Fitting a nanobody to a DUF1905 domain-containing protein

A surface that mixes exposed aromatic rings, glycine-rich loop backbone and charged side chains poses a chemical problem. A binder must cover the nonpolar groups without crowding them, while leaving the polar groups either a partner or access to water. The site considered here, on a DUF1905 domain-containing protein from Actinomycetes, was of this kind.

Target sequence: MQLTFSGEVFHWRGPAPHHWVAVPAEDSEELATRPELSYGWGCIPAVVSVGRSRFETSLMPKDGRYLVPIKVAVRRAEGIELGDTIALDVRIGE

Starting nanobody: DVQLVESGGGLVQPGGSLRLSCAASGRIDDDYAMGWFRQAPGKEREFIGAIILIFGSPYYALSEKGRFTISRDNSKNTLYLQMNSLRPEDTAVYYCAAIPWYLVKNPGAAYWGQGTLVTVSS

Backbone model:
């Protein structure tokens, strides 16, 4: 399963990293109907691409959406700041 | 080896509150997730929420309506589930579990407690 979207980088003082982009609501609803993607633990393992960076992470459920964490190293390599709109490619199930 | 022991279950009236505890023994590294699950009679086990220890903050199933709060006491190696506004539908055996988060694709790698029964009935 592959998702391609743009989203605004926002701050959430939850787990580190504190920079996140929400998966679109329709895609988040579809992901929620497929519990096998989370292996029963609620978070969804994924490979994320942004700009020239590619990294492994897990999508974290929050407030009816899944959130993509933007790691510090990726944020610095890509020059990403809070409030930026960035384009993401998220691959799940591989 | 990791051992998990749940406690705090019991009979409670609708609208009541309970706090469940999960005492962990053995070596639990920062790369573990610790979480709560439940299984009602005749139903499949349901994920409630977890903490990935290196991240420190809890996350919950998308179906969770904000009545349950997960917290952890690092000094006592204990995970808590605070349940408020309980309803008869919350009647279930509640399980604590732990897994290295990088092994979630292999659910057989998880450690499970024996469960504690919560009954919500008038």
């Amino acid at each position: 399963m592959q998702l391609t979207f743009s989203g605004e980088v926002f701050h959430w003082r939850g787990p580190a990293p504190h920079h996140w982009v929400a998966v679109p609501a329709e895609d988040s609803e579809e992901l929620a109907t497929r519990p096998e993607l989370s292996y029963g633990w609620g978070c969804i393992p994924a490979v994320v691409s942004v700009g020239r960076s590619r990294f492994e992470t897990s999508l974290m459920p929050k407030d009816g959406r899944y959130l993509v964490p933007i790691k510090v190293a990726v944020r610095r390599a890509e020059g990403i700041e809070l409030g930026d709109t960035i384009a993401l490619d998220v691959r799940i199930g591989e | 080896d990791v051992q998990l022991v749940e406690s705090g279950g019991g009979l409670v009236q609708p609208g009541g509150s309970l706090r469940l505890s999960c005492a962990a023994s053995g070596r639990i590294d920062d790369d573990y997730a610790m979480g709560w699950f439940r299984q009602a009679p005749g139903k499949e086990r349901e994920f409630i929420g977890a903490i990935i220890l290196i991240f420190g903050s809890p996350y919950y199933a998308l179906s969770e309506k904000g009545r349950f709060t997960i917290s952890r006491d690092n000094s006592k190696n204990t995970l808590y589930l605070q349940m408020n506004s309980l309803r008869p539908e919350d009647t279930a055996v509640y399980y604590c579990a732990a897994i290295p988060w990088y092994l979630v694709k292999n659910p057989g790698a998880a450690y499970w407690g024996q469960g504690t029964l919560v009954t919500v009935s008038s």

All structures and rankings were computed, so they describe predicted interface quality and were not confirmed by experiment. Residues are numbered sequentially along each chain, not by an antibody scheme.

In the starting model, binder residues from all three complementarity-determining regions (CDRs), together with framework Phe37 and Phe47, surrounded target Trp41. CDR2 also reached target Met60 and Pro61. Each step was made on the current lead, the best design up to that point, and was compared with it.

1. The mutation A33I enlarged a CDR1 alanine that rested against target Trp41. Predicted affinity was essentially unchanged, and the starting design remained the current lead. Ile33 touched target Trp41 and Cys43, and the binder shifted, bringing its Phe55 against target Trp12 and Trp20. Other contacts along target Trp41 to Cys43 were lost, so the gains and losses may have cancelled.

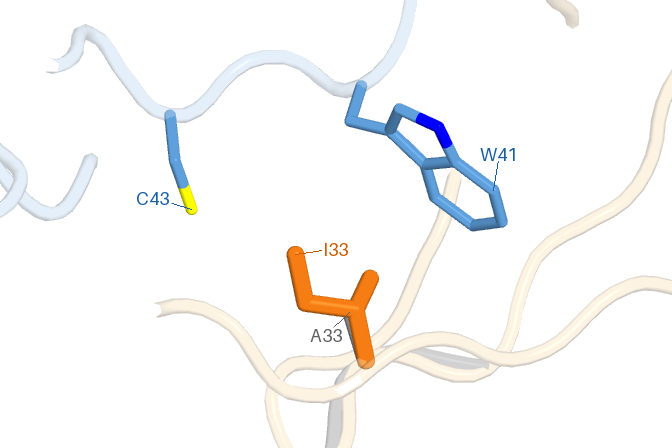
A33I near target Trp41 and Cys43, with the old side chain in gray, the new one in orange and target residues in blue. Dashes in these pictures mark polar contacts in a single prediction; a bond that most other predictions lack is treated as absent in the text.

2. G35E placed a charged side chain at a CDR1 glycine that only grazed target Trp41. The variant ranked far worse and was discarded. It could not be placed reliably on the target. Probably the glycine left space for the indole ring, and glutamate both crowded that space and brought a charge into nonpolar surroundings.

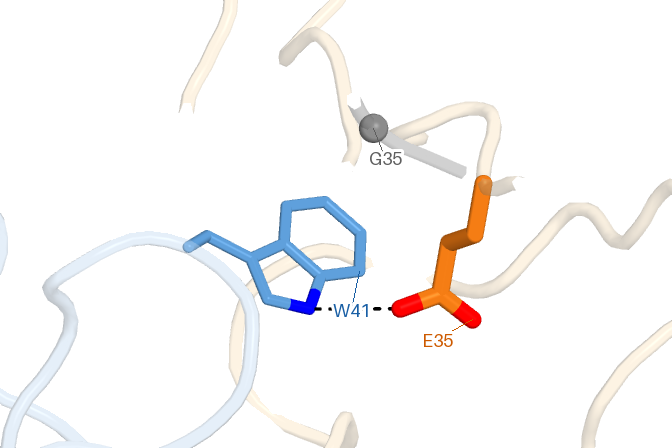
G35E beside target Trp41.

3. In G35I/S57R/A97L/V104I, the binder residues replaced were Ala97 and Val104, both against target Trp41, Gly35 at the edge of that ring, and Ser57, which brushed target Gly14 and Pro15. The set was predicted to weaken binding greatly and was dropped. No dependable binding geometry emerged. Overfilling the space around the tryptophan was a plausible cause, although no single mutation could be blamed.

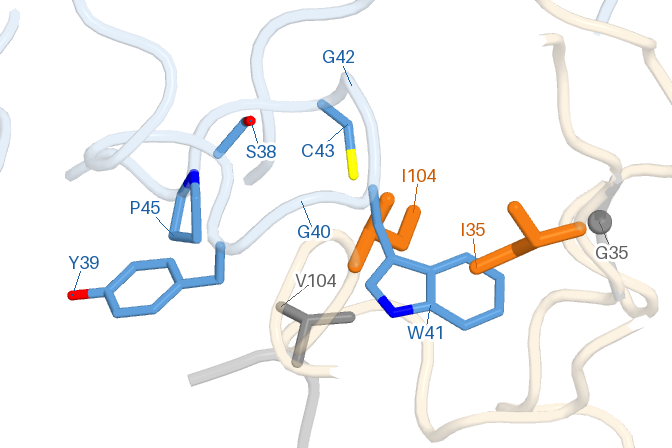
V104I and G35I, overlaid on the earlier pose, near target Tyr39, Trp41, Cys43 and Pro45.

4. A50G/F55Y/I99V/A110T altered binder Ala50 and Ile99, which contacted target Trp41, Ala110, which scarcely reached it, and Phe55, which lay lightly against target Pro15 and Ala16. The ranking hardly moved, and none of these mutations was kept. Tyr55 met target Trp20, Met60 and Pro69 and hydrogen-bonded to target Thr57. Val99 still touched the tryptophan and Thr110 stayed marginal, but Gly50 made no lasting contact. Opposing effects may have balanced.

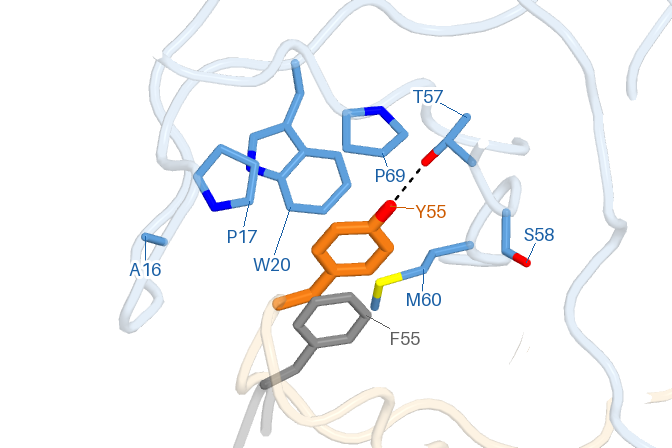
F55Y among target Trp20, Thr57, Met60 and Pro69.

5. L103E put an acid in place of a CDR3 leucine that had no consistent contact with the target. Predicted affinity stayed about level, and the current lead was retained. Glu103 likewise found no partner, which probably explained why so different a side chain was tolerated.

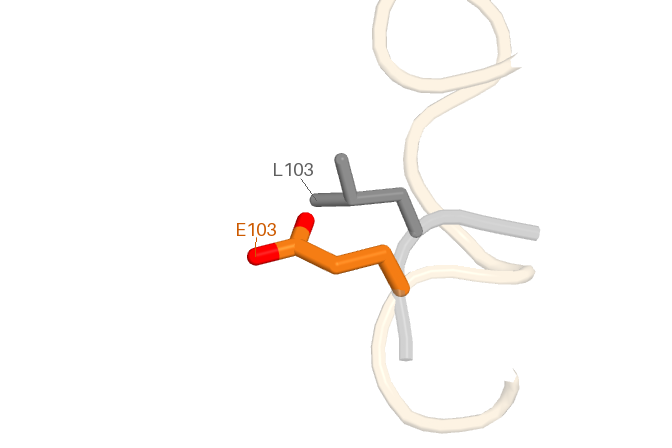
L103E, with no target residue near enough to be drawn.

6. I99P replaced a CDR3 isoleucine lying against target Trp41. Predicted affinity decreased sharply, and the mutation was rejected. The model gave no trustworthy placement of the binder. Proline has less reach and restricts the backbone, so it may have disturbed the part of CDR3 that bordered the tryptophan.

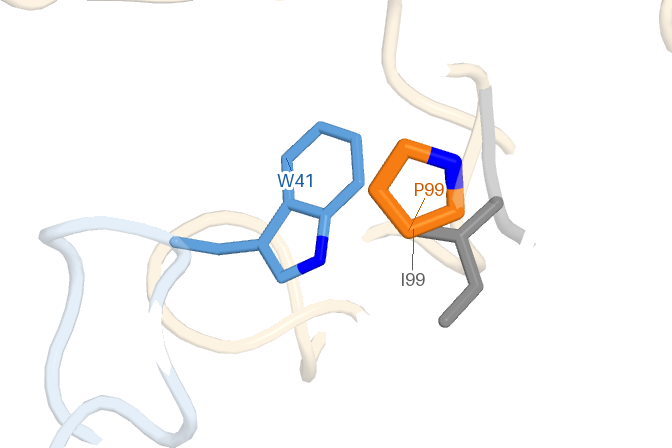
I99P, overlaid on the earlier pose, beside target Trp41.

7. K105Y exchanged a CDR3 lysine, in contact with target Tyr39 and Pro45, for an aromatic residue. The variant ranked about the same and was not adopted. Tyr105 kept the contact with target Tyr39 but not with Pro45, while binder Trp101 settled against target Ser58. The ring apparently offered no net advantage over the lysine chain.

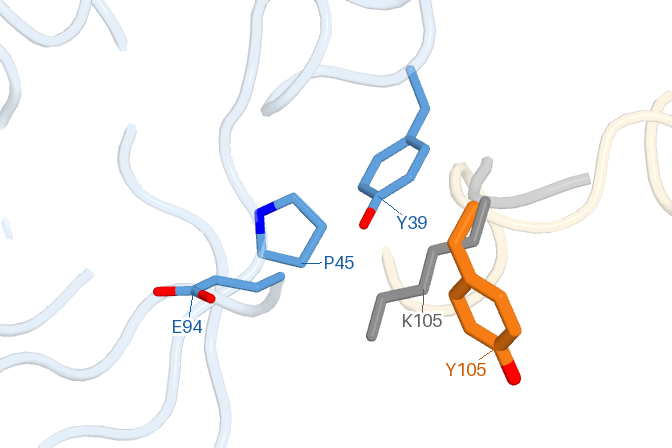
K105Y near target Tyr39, Pro45 and Glu94.

8. A33I/I54V/W101V/L103E involved all three CDRs. Binder Ala33 had touched target Trp41, Trp101 had only skimmed target Ser58, and binder Ile54 and Leu103 had no steady partners. The combination ranked better and became the current lead. In a shifted pose, Ile33 stayed on the tryptophan, Val54 lay along target Arg13, Gly14 and Pro15, and Val101 met target Pro15 and Met60. Binder Asp30 gained a salt bridge to target Arg13, while Glu103 remained free. Because A33I and L103E had each been neutral alone, the gain probably required one or both valines, possibly in concert with Ile33.

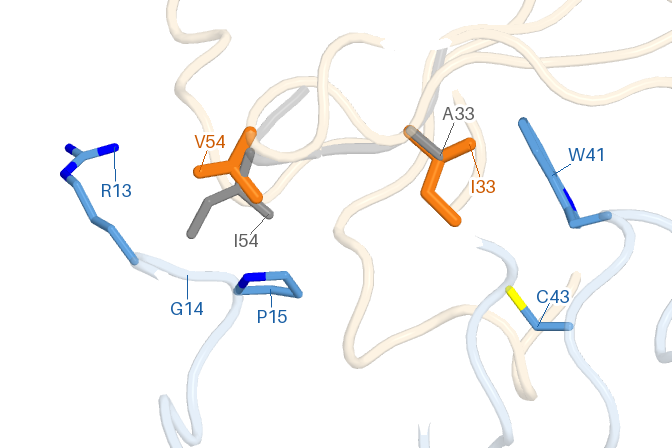
I54V and A33I near target Arg13 to Pro15, Trp41 and Cys43, with the old binder overlaid on the new pose.

9. I99P was repeated in the new background, where Ile99 still contacted target Trp41. It was predicted to weaken binding, and isoleucine stayed. Pro99 did touch the tryptophan, but binder Asp30 lost its salt bridge to target Arg13, and binder Asp31 left target Pro15. These losses in CDR1 suggested that proline altered how the binder sat on the site.

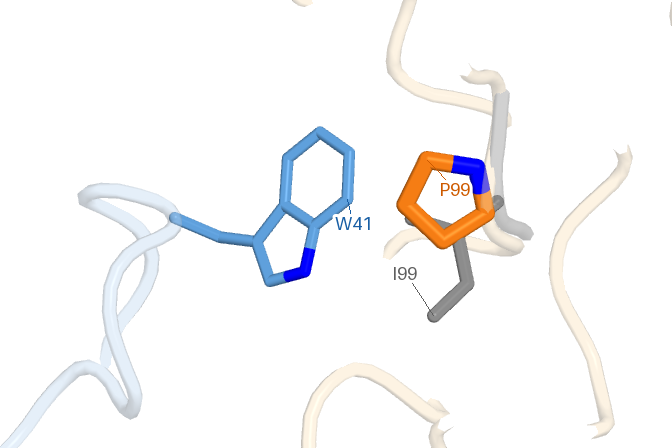
I99P beside target Trp41, with the old binder overlaid on the new pose.

10. V54Y introduced a large ring at the CDR2 valine that lay along target Arg13, Gly14 and Pro15. Predicted affinity increased, and the mutation was carried forward. Tyr54 made a backbone hydrogen bond to target Trp12 and rested against target Pro15 and Trp20, while binder Phe55 gained contact with target Met60. The larger residue probably reached an aromatic patch that valine could not.

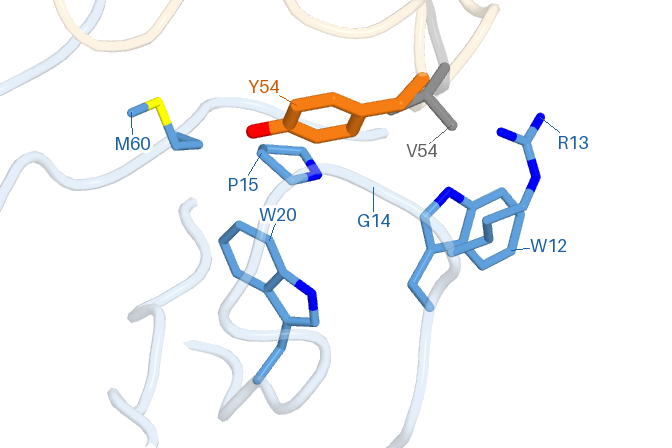
V54Y among target Trp12, Arg13, Pro15 and Trp20.

11. V101M lengthened a CDR3 side chain that touched target Met60. This variant ranked better and took over as the current lead. Met101 retained that contact and extended to target His18. Binder Asp31 gained a hydrogen bond to the same histidine, and binder Leu53 gained a backbone hydrogen bond to target Arg13. A long, flexible side chain seemed well suited to spanning the methionine and histidine on this face of the target.

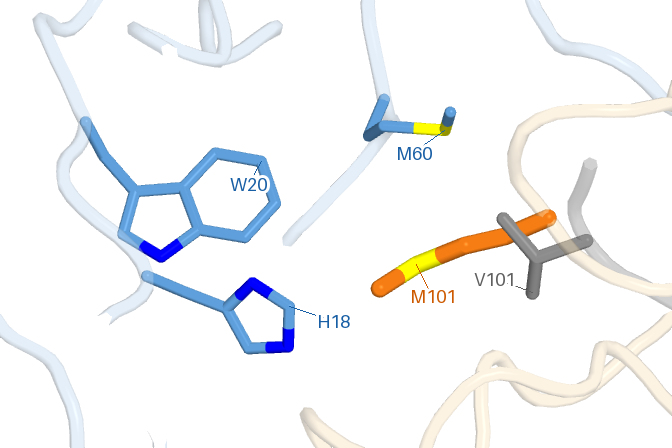
V101M near target His18, Trp20 and Met60.

12. I33L moved the branch point of the CDR1 side chain resting on target Trp41. Predicted affinity decreased, so Ile33 was retained. Leu33 still touched the tryptophan, and binder Ala50 regained contact with it, but binder Tyr102 parted from target Met60. Since the two isomers are alike in size, shape was the likely cause, though the contacts gave only a partial explanation.

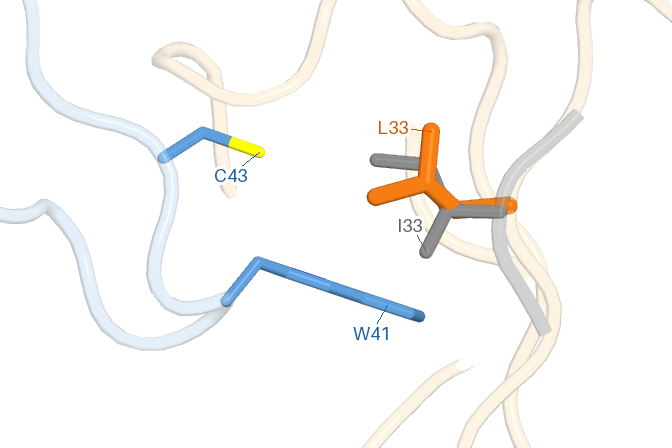
I33L beside target Trp41 and Cys43.

13. D31N/G35T/I52T/Y54F changed both CDR1 and CDR2. Asp31 had hydrogen-bonded to target His18, Gly35 had bordered target Trp41, and Ile52 had covered target Met60 and Pro61. Tyr54 had hydrogen-bonded to target Trp12 and Arg13 and also touched target His18 and Trp20. The variant ranked far worse and was set aside. With no credible pose, the causes could not be separated, but the result resembled those of the earlier variants that replaced Gly35.

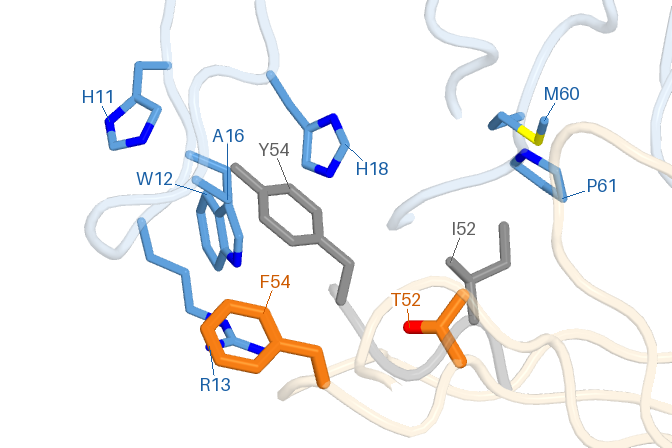
Y54F and I52T, overlaid on the earlier pose, near target Trp12, Arg13, His18, Met60 and Pro61.

14. Y59V shortened a CDR2 tyrosine that hydrogen-bonded to the backbone of target Trp41 and lay against target Gly42 and Pro61. The mutation was predicted to weaken binding and was not kept. Val59 reached only the proline, although binder Phe47 picked up the contact with target Gly42. Loss of the ring, the hydrogen bond or both probably accounted for the decline.

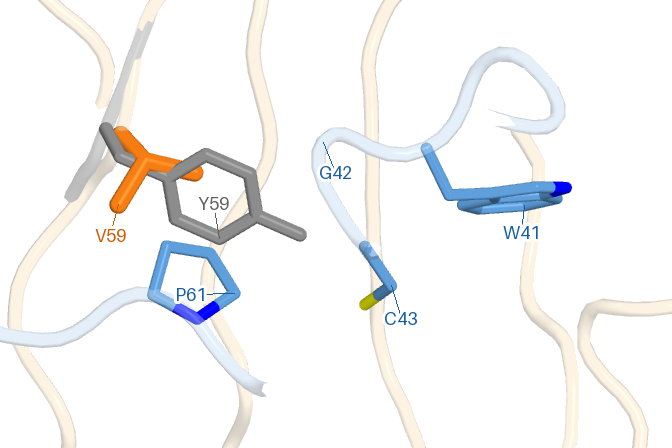
Y59V near target Trp41, Gly42, Cys43 and Pro61.

15. D31L/Y59L/A98F/V104F replaced binder Asp31 and Tyr59, hydrogen-bond partners of target His18 and Trp41, respectively. It also enlarged Ala98, at the fringe of target Trp41, and Val104, which touched target Cys43. Predicted affinity decreased steeply, leaving the current lead in place. Leu31 merely brushed target Ala16, Leu59 kept only target Pro61, and binder Ser57 lost its hydrogen bond to target Asp63. Phe98 remained peripheral, while Phe104 met target Pro45 and Ser58. The added nonpolar bulk apparently did not make up for the lost polar interactions.

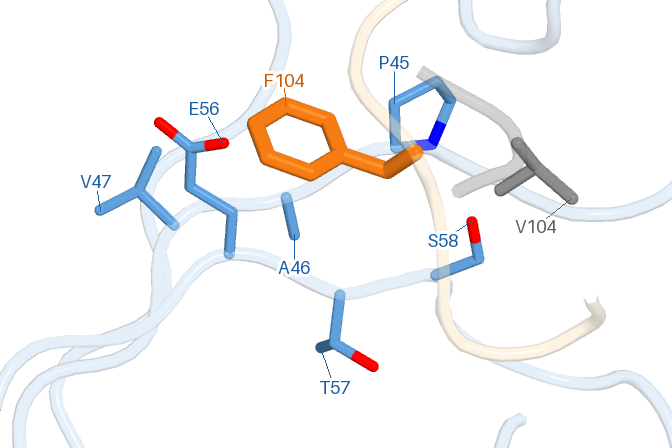
V104F near target Pro45, Glu56 and Ser58, with the old binder overlaid on the new pose.

16. F55S put a small polar residue in place of the CDR2 ring that sat among target Trp12, Trp20, Lys62 and Leu67. The design ranked far worse, and Phe55 was kept. Ser55 made only glancing contact with target Pro15 and Ala16. The pose shifted, breaking the links from binder Asp30 and Leu53 to target Arg13 and from binder Asp31 to target His18. The phenyl ring had probably anchored this whole side of the interface.

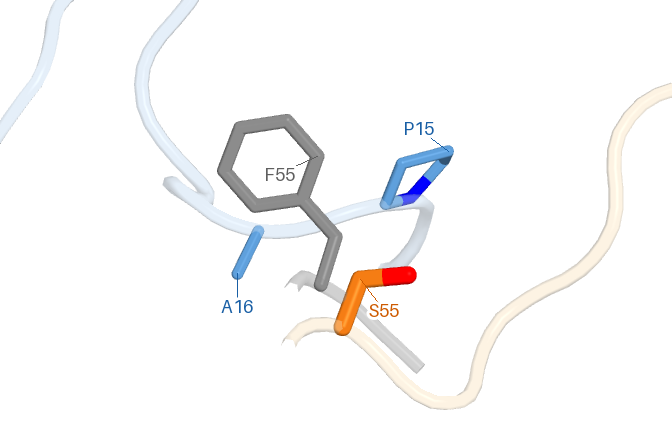
F55S near target Pro15 and Ala16, with the old binder overlaid on the new pose.

17. I33Y/M34W/A98F/K105V placed aromatic rings at binder Ile33, which contacted target Trp41, and at binder Met34 and Ala98, which hardly did. It also removed Lys105, which lay against target Tyr39 and formed a salt bridge with target Glu56. Binding was predicted to weaken greatly, and the set was discarded. No reliable complex was obtained. Crowding near the tryptophan, disturbed packing within the nanobody and loss of the salt bridge were all possible causes.

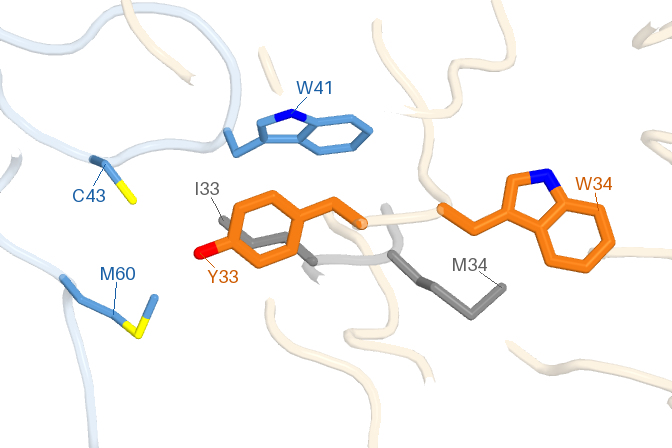
I33Y and M34W near target Trp41, Cys43 and Met60.

18. Y59F removed only the hydroxyl from the CDR2 tyrosine that hydrogen-bonded to the backbone of target Trp41. The variant ranked worse and was not adopted. Phe59 preserved the contacts with target Gly42 and Pro61 but lacked the hydrogen bond, and binder Tyr54 lost its packing against target Arg13. Together with step 14, this suggested that the hydroxyl itself mattered.

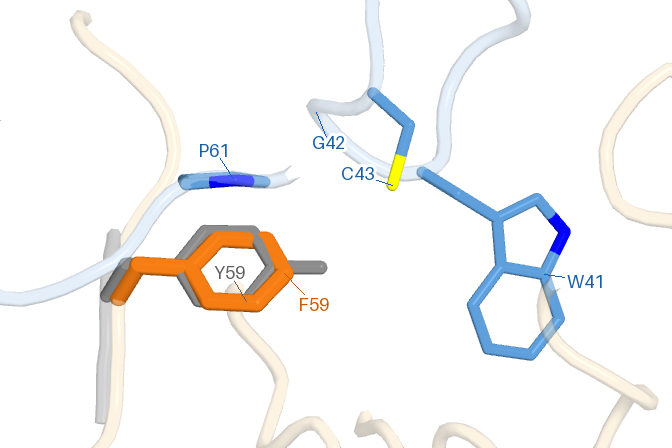
Y59F beside target Trp41, Gly42, Cys43 and Pro61.

19. M101L substituted a branched side chain for the CDR3 methionine spanning target His18 and Met60. Predicted affinity decreased, and methionine was retained. Leu101 touched only target Met60, as valine had before step 11, and binder Asp30 and Leu53 lost their bonds to target Arg13. Reach and flexibility therefore seemed to matter here beyond hydrophobicity alone.

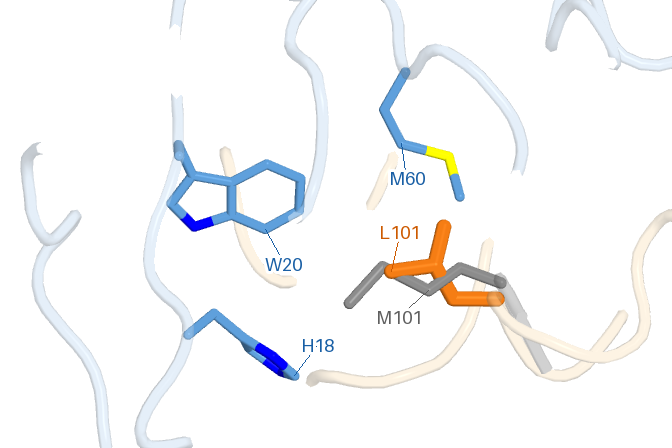
M101L near target His18, Trp20 and Met60.

The best design overall was the one from step 11. It carried A33I/I54Y/W101M/L103E, ranked far better than the starting nanobody and had a confidently predicted interface.

Final nanobody: DVQLVESGGGLVQPGGSLRLSCAASGRIDDDYIMGWFRQAPGKEREFIGAIILYFGSPYYALSEKGRFTISRDNSKNTLYLQMNSLRPEDTAVYYCAAIPMYEVKNPGAAYWGQGTLVTVSS

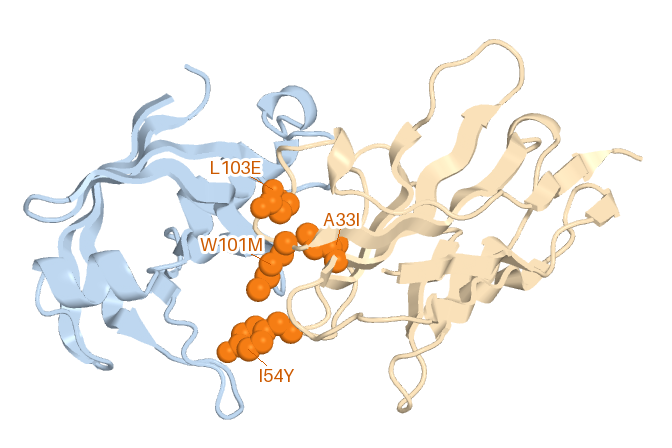
The whole final complex, with the target in pale blue, the binder in pale orange and the side chains that differ from the start as orange spheres.

The predictions favored a binder that enclosed target Trp41 in a close but uncrowded nonpolar pocket. Binder Ile33, Phe37, Phe47, Ala97 and Ile99 lined it, Gly35 appeared to leave the necessary room, and Tyr59 supplied a hydroxyl for the tryptophan's backbone. They also favored aromatic residues at binder positions 54 and 55, against target Trp12 and Trp20, and a flexible methionine at 101, which joined binder Tyr102 over target His18 and Met60. Around these patches, binder Asp30, Asp31, Ser57 and Lys105 paired with target Arg13, His18, Asp63 and Glu56, respectively, although the separate value of these pairs was not established. Binder position 103 accepted either leucine or glutamate.

The predictions disfavored replacing binder Gly35 and adding bulk at several positions around the tryptophan pocket at once. They also argued against proline at 99, leucine at 33 or 101, a small polar residue at 55, and loss of the hydroxyl at 59.